Researcher: The target is a Peptidase M15C domain-containing protein.

Target sequence: MSQFQLSKRSEQRLMGVHPDLQNVVRLAITLTEVDFCVTEGVRTAERQRELVAKGASTTTNSRHIPKKPAARPELGPVSHAVDLAAMIGAEVRWDWPLYHKLADAMKTAAFKLKVPIAWGGDWTSFKDGPHFELDRKAYP

Starting minibinder sequence: RSAELEDLVAALMQGDAEEAGRALARVFDAGVPVTFESIFRFLDNMPSPNLAEVREAIEREIRRRAAQ

Backbone model:
């Protein structure tokens, strides 16, 4: 069990994320070898369009944009994605080995909770190390 | 871990240049011990597309603070 905890700000950024994905993140922080924070959960469609216009994203249909989950529409619109950043003390870091460790913790947590996820670092084009989302087949 | 640092990291990763500049100002106002070198190393190593506007906003805030 790790000695890390989600900060208040990271908990706030989980607000509006699908409860199953929230649970994966909350379990992952207890398993991870590398500390992390939540940098984004819910994103507006307007913000996504701005990112595409600036070349910071390639899609207008991000899983960060809240949508009603088909299997549980009573939840209302929720984000099906979350971005994490690796933290070493007060230093922000971007190194692939650190993001592989975050992915290991998230995948282990997802397996334990039976919540299928996908990691952006596994993608064959436009790899996205910070990005985790609910599996599109299991969470249409 | 400070809320200001997390907000800066979030803005950098989101490619939000305007917020990145504001978040950096808050980081320095709060006395959070982050260096310009660590910020630029982070930006240089990110695989995210097109961070030129973010880098420019960070540089602009650094210049603004140096003029104080």

Modeller: Every structure and every effect on binding discussed here comes from computation, with no experimental measurement behind it.

Researcher: What happens when the binder takes Leu5Phe, Arg41Lys and Met46Glu together?

Modeller: Predicted binding is weaker. In helix 1, Phe5 keeps leucine's contacts with target Met87 and Ala90 but loses Val92. In helix 3, Lys41 puts a positive charge near target Arg93, where the arginine has no steady contact. Loop residue Glu46 still meets target Trp94. Poorer packing and repulsion could both contribute, and the starting design remains the parent sequence.

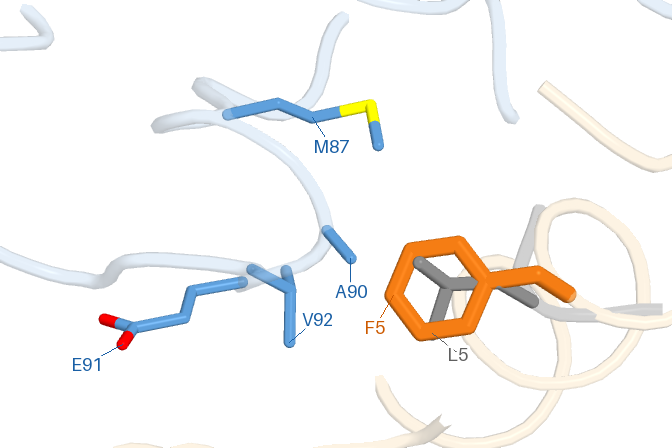
Leu5Phe is shown with the old side chain gray, the new one orange, and target Met87, Ala90 and Val92 blue. Throughout, dashed lines are the polar contacts of just the one model drawn; a bond that most other predictions lack is treated as absent in the text.

Researcher: What about Arg1Glu, Glu6Thr and Phe42Glu?

Modeller: That design comes out far behind in the prediction, with no reliable placement on the target. In the parent sequence, terminal Arg1 forms a salt bridge with target Asp35, Glu6 in helix 1 hydrogen-bonds to target Ser7 and Ser10, and Phe42 in helix 3 lies against target Val92, Arg93 and Trp94. With all three sites altered, no single change can be blamed.

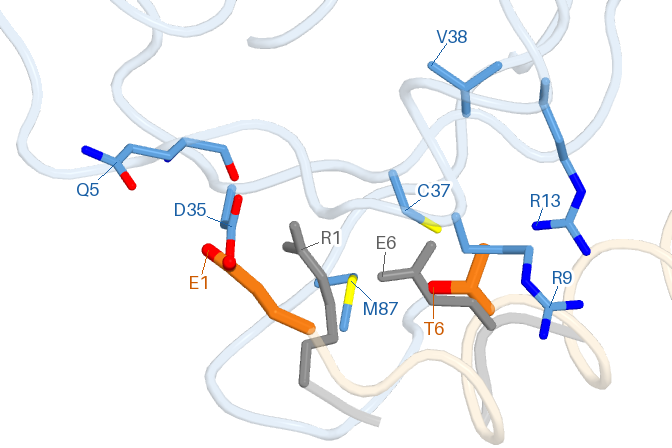
Arg1Glu and Glu6Thr appear with target Gln5, Arg9, Arg13, Asp35 and Cys37.

Researcher: How does Phe42Ala fare alone?

Modeller: It is predicted to improve binding and joins the parent sequence. Alanine keeps only the contact with target Val92, but binder Leu12 and Ser38 now reach that valine too, and Ser38 hydrogen-bonds to its backbone. Binder Met13 loses target Thr39. A plausible reading is that removing the bulky ring lets the surrounding binder residues settle against this target loop.

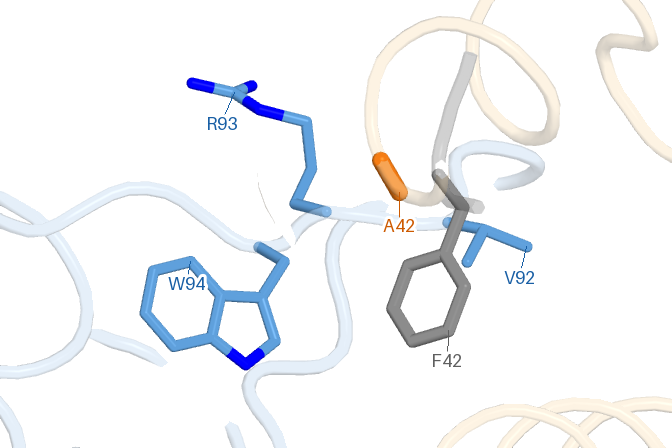
Phe42Ala is shown beside target Val92, Arg93 and Trp94.

Researcher: What does Asp7Lys do?

Modeller: It brings a large predicted loss. Asp7, in helix 1, forms salt bridges with Arg9 and Arg13 on a target helix. Lysine would face those arginines with a like charge, so repulsion is a likely cause, although the variant's bound arrangement is uncertain.

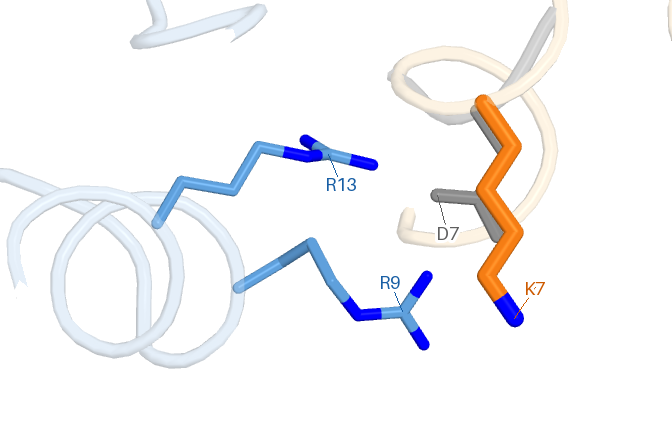
Asp7Lys is laid onto the parent's pose beside target Arg9 and Arg13.

Researcher: And Arg1Phe, Gln14Lys and Ala42Glu in combination?

Modeller: Predicted binding is much weaker, and no dependable complex emerges. Phe1 cannot keep the salt bridge to target Asp35. Lys14 replaces a helix 1 glutamine touching target Glu40, and Glu42 would bring a charge to where alanine meets the hydrophobic target Val92. Their separate effects are unknown.

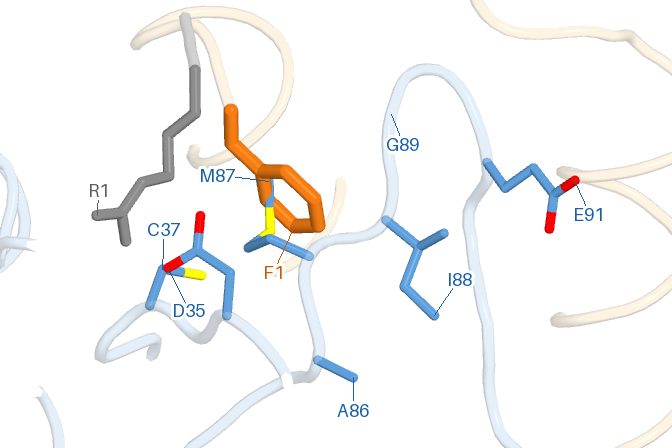
Arg1Phe is overlaid on the parent's pose near target Asp35, Cys37 and Met87.

Researcher: How does Asp7Tyr compare with the parent sequence?

Modeller: It falls far behind in the prediction, without a trustworthy docking position. Tyrosine can lie against arginine, but it has no negative charge to replace the salt bridges to target Arg9 and Arg13. Together with the lysine result, this suggests that the site needs the acidic group itself.

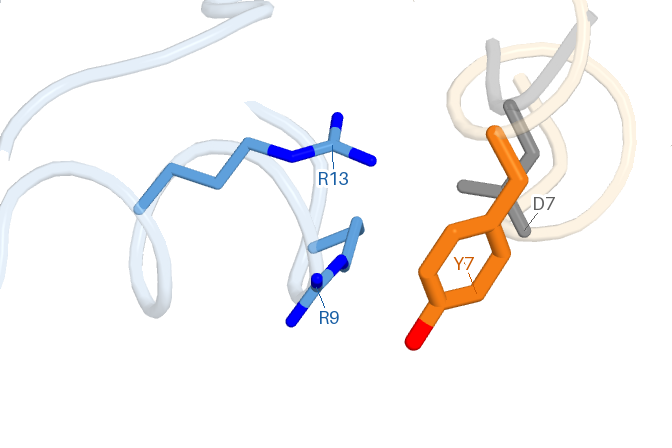
Asp7Tyr is shown with target Arg9 and Arg13.

Researcher: What is the effect of Glu6Lys?

Modeller: It is predicted to impair binding severely, leaving the binder's placement unresolved. Glu6 hydrogen-bonds to target Ser7 and Ser10 and rests against Cys37. A carboxylate accepts hydrogen bonds from serine hydroxyls. Lysine's side chain cannot, and would also add positive charge near the target's arginines.

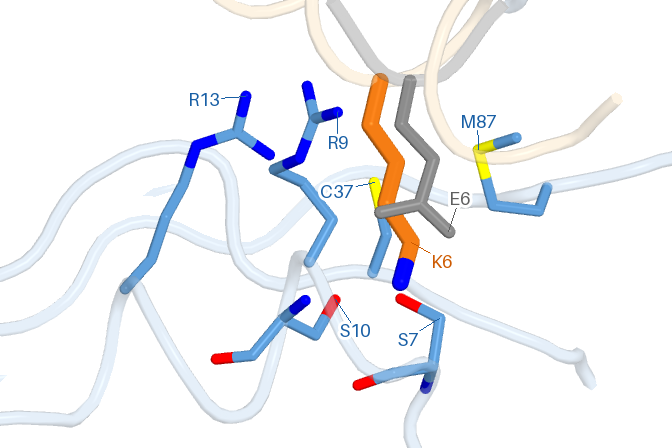
Glu6Lys is superimposed on the parent's pose among target Ser7, Arg9, Ser10 and Arg13.

Researcher: And Glu6Arg?

Modeller: This is also a large predicted loss, with no convincing bound structure. Arginine offers hydrogen-bond donors where glutamate offers acceptors to target Ser7 and Ser10. Being long and polar is apparently not enough here.

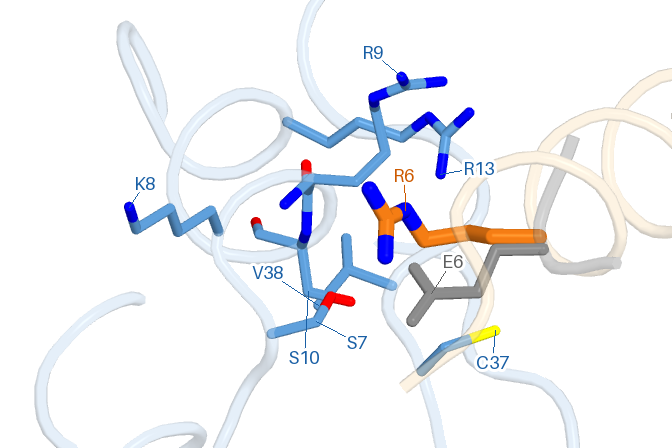
Glu6Arg is laid onto the parent's pose near target Ser7, Arg9, Ser10 and Cys37.

Researcher: What happens with Met46Tyr?

Modeller: Predicted binding is about the same, so methionine stays. This loop position still touches target Trp94, and tyrosine also reaches target Pro130. Binder Leu12 gains contact with that tryptophan while binder Pro47 loses it, and binder Met13 regains target Thr39. The contacts rearrange without a clear net benefit.

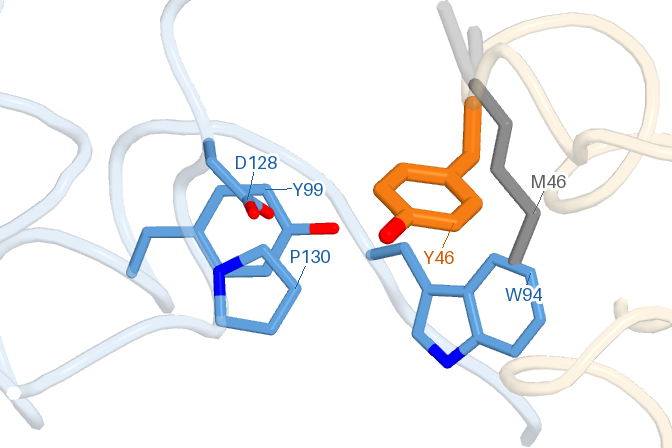
Met46Tyr appears with target Trp94, Tyr99, Asp128 and Pro130.

Researcher: What does Leu5Arg do?

Modeller: Predicted binding is stronger, and Arg5 is carried forward alongside Ala42. Leucine touches target Met87 and Ala90. Arginine gives up the first, keeps the second and hydrogen-bonds to the backbone of target Gly89. Its long stem and polar tip probably suit a loop with an accessible backbone carbonyl. Elsewhere, binder Ala3 meets target Arg9 and binder Pro49 meets target Ala56.

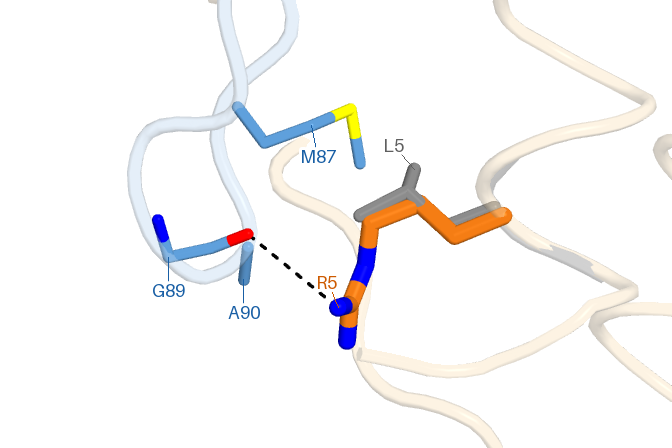
Leu5Arg is shown beside target Met87, Gly89 and Ala90.

Researcher: How does Met46Tyr fare in this parent sequence?

Modeller: It comes out behind in the prediction. Tyrosine keeps target Trp94, adds target Pro130 and now hydrogen-bonds to target Asp128. Binder Leu12 and Ala42 also reach the tryptophan, while binder Pro47 again loses it. These contacts do not explain the loss, but in neither background do tyrosine's extra interactions pay off.

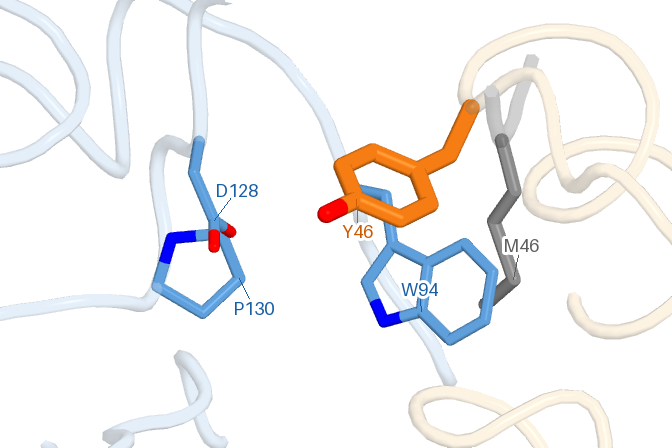
Met46Tyr is shown with target Trp94, Asp128 and Pro130.

Researcher: What about Glu6Val?

Modeller: Predicted binding is far weaker, and the binder has no well-defined position. Valine is short and nonpolar, unable to make glutamate's hydrogen bonds to target Ser7 and Ser10. Since a neutral replacement fares badly too, losing the carboxylate may be the problem shared with lysine and arginine.

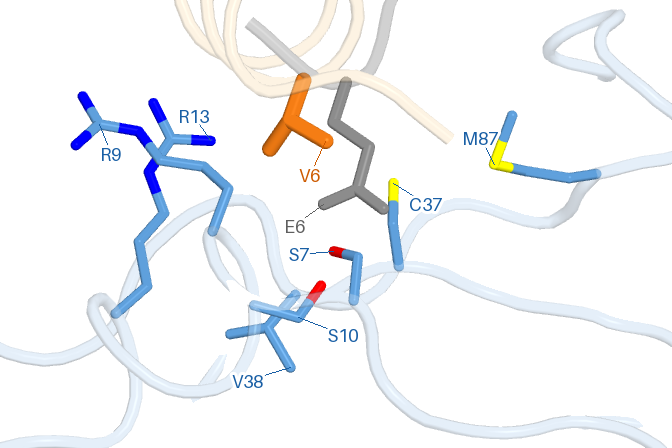
Glu6Val appears among target Ser7, Ser10, Arg13 and Cys37.

Researcher: What follows from Arg1Asn?

Modeller: The prediction is essentially level, and the parent sequence keeps arginine. Arg1 hydrogen-bonds to the backbones of target Gln5 and Phe36, pairs with Asp35 and touches Met87, whereas Asn1 makes no lasting contact. Target Arg47 trades a salt bridge with binder Asp16 for a hydrogen bond to the backbone of binder Gln14. The terminal arginine's interactions seem dispensable, perhaps because holding a flexible chain end in place has its own cost.

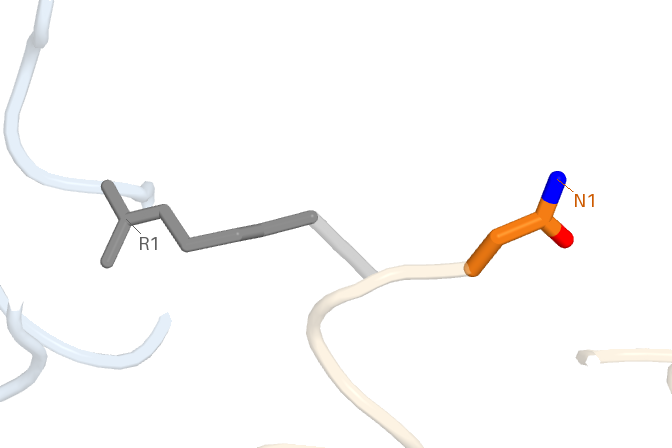
Arg1Asn is shown with the old binder laid onto the new pose and no target residue near enough to draw.

Researcher: And Gln14Val?

Modeller: It is predicted to impair binding greatly. Gln14 only grazes target Thr39, Glu40, Arg47, Leu51 and Ala56, while valine settles against Leu51. That local difference hardly explains the outcome. Farther away, hydrogen bonds from binder Arg5 to target Gly89 and binder Thr35 to target Ala90 disappear, as does binder Leu12's contact with target Val92. The branched side chain may alter how the binder sits.

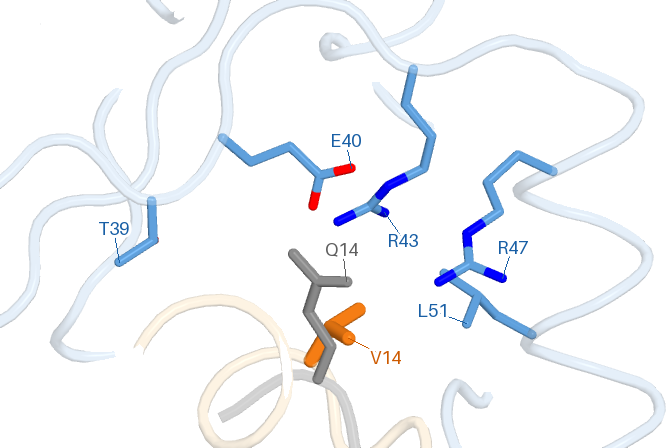
Gln14Val is shown near target Thr39, Glu40, Arg47 and Leu51.

Researcher: How do Arg1Pro, Ala10Val and Thr35Ser fare together?

Modeller: The design comes out ahead in the prediction, and all three enter the parent sequence. Pro1 gives up arginine's interactions and merely brushes target Asp35. In helix 1, Val10 keeps alanine's contact with target Thr39 and adds Arg13. Loop residue Ser35 preserves the backbone-to-backbone hydrogen bond with target Ala90. Binder Glu6 gains a salt bridge to target Arg13, while binder Asp16 loses its bridge to target Arg47. Fuller packing by valine may help, but no change can be credited alone.

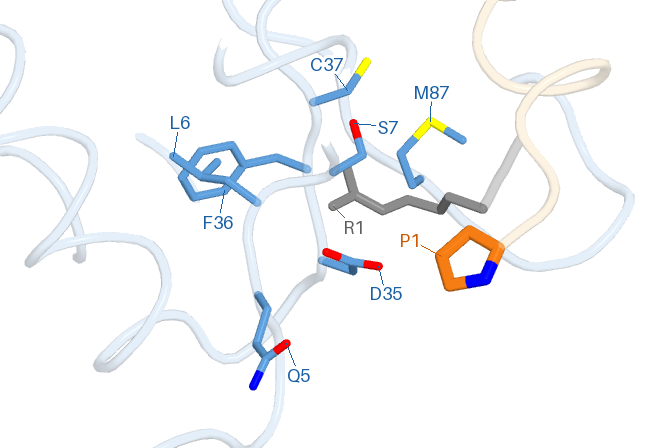
Arg1Pro appears with target Gln5, Asp35, Phe36 and Met87.

Researcher: What does Ala42Phe do here?

Modeller: It gives a large predicted loss. Alanine lies against target Val92 and Arg93, whereas phenylalanine meets Trp94 instead, and the binder shifts. Binder Arg5 switches its hydrogen bond from target Gly89 to Ala90, and binder Glu6 loses its bond to target Ser7. The ring seems too bulky for the close fit that alanine allows.

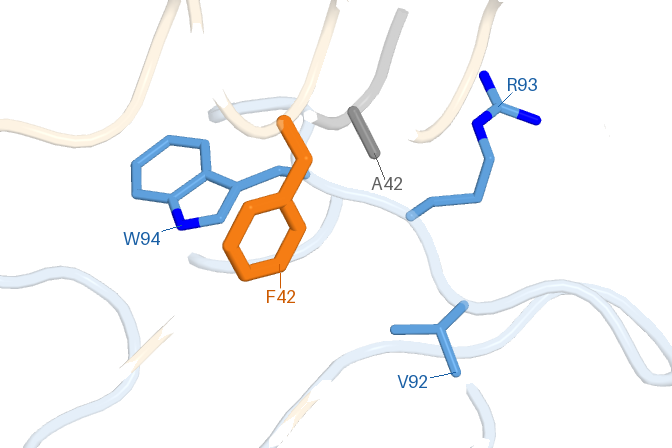
Ala42Phe is shown beside target Val92, Arg93 and Trp94.

Researcher: What about Val9Ala, Leu12Phe and Val34Ala?

Modeller: Predicted binding is much weaker, with no credible arrangement of the complex. In helix 1, Val9 touches target Met87 and Leu12 touches target Val92, while the binder's loop residue Val34 only skims target Ala90 and Val92. Shrinking the valines could leave gaps, and enlarging the leucine could cause crowding, but these possibilities cannot be separated.

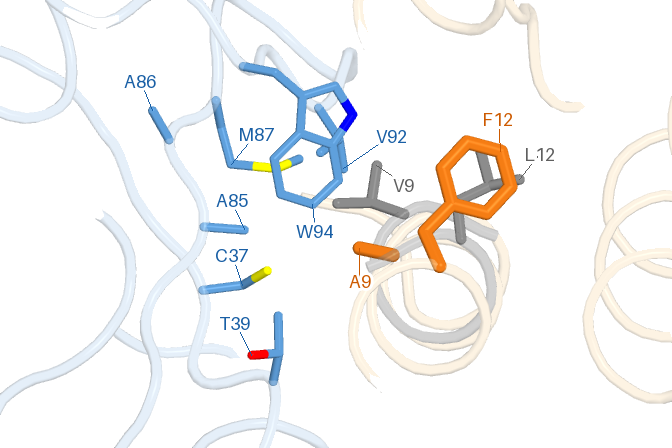
Val9Ala and Leu12Phe appear with target Thr39, Ala85, Met87, Val92 and Trp94.

Researcher: And Ala42Met?

Modeller: It lands far behind in the prediction. Like phenylalanine, methionine exchanges target Val92 and Arg93 for Trp94 and the binder moves, with its Arg5 losing hold of target Gly89. Even a flexible side chain fares poorly, which points to size as the difficulty.

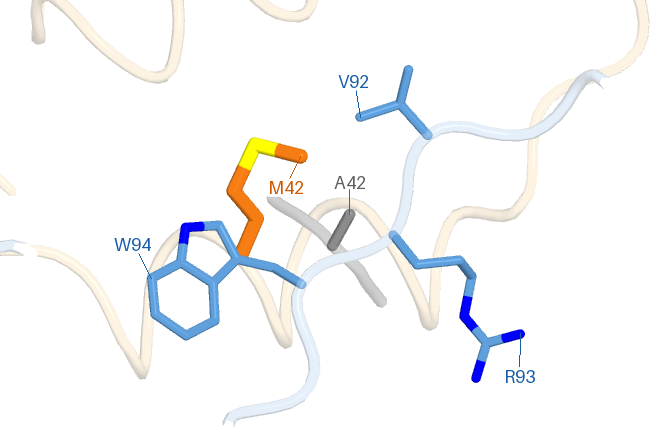
Ala42Met is shown with target Val92, Arg93 and Trp94.

Researcher: Which design is best overall?

Modeller: The one carrying Arg1Pro, Leu5Arg, Ala10Val, Thr35Ser and Phe42Ala. Its predicted binding is far stronger than the starting design's, and its interface is modelled with confidence.

Final sequence: PSAEREDLVVALMQGDAEEAGRALARVFDAGVPVSFESIFRALDNMPSPNLAEVREAIEREIRRRAAQ

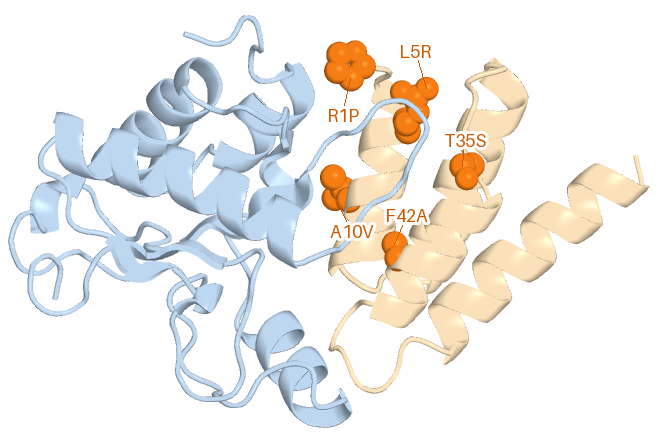
The whole final complex shows the target in pale blue, the binder in pale orange and side chains that differ from the start as orange spheres.

Researcher: What does this target want from a binder?

Modeller: The predictions favor acidic side chains at binder positions 6 and 7, facing target Ser7, Ser10, Arg9 and Arg13. Both positive and neutral replacements there bring large predicted losses. Along the target loop from Met87 to Trp94, they favor arginine at binder position 5 to reach the backbone, and a small alanine at 42, which appears to let binder Leu12 and Ser38 close in on target Val92.

They also favor keeping binder Gln14 over valine and give no reason to replace Met46 with tyrosine. Binder Val9, Val10, Leu12 and Met13 supply hydrophobic packing, though their individual contributions are not isolated, and position 1 looks tolerant. The main things to avoid are removing either carboxylate, adding bulk at 42, and assuming that more contacts mean stronger predicted binding.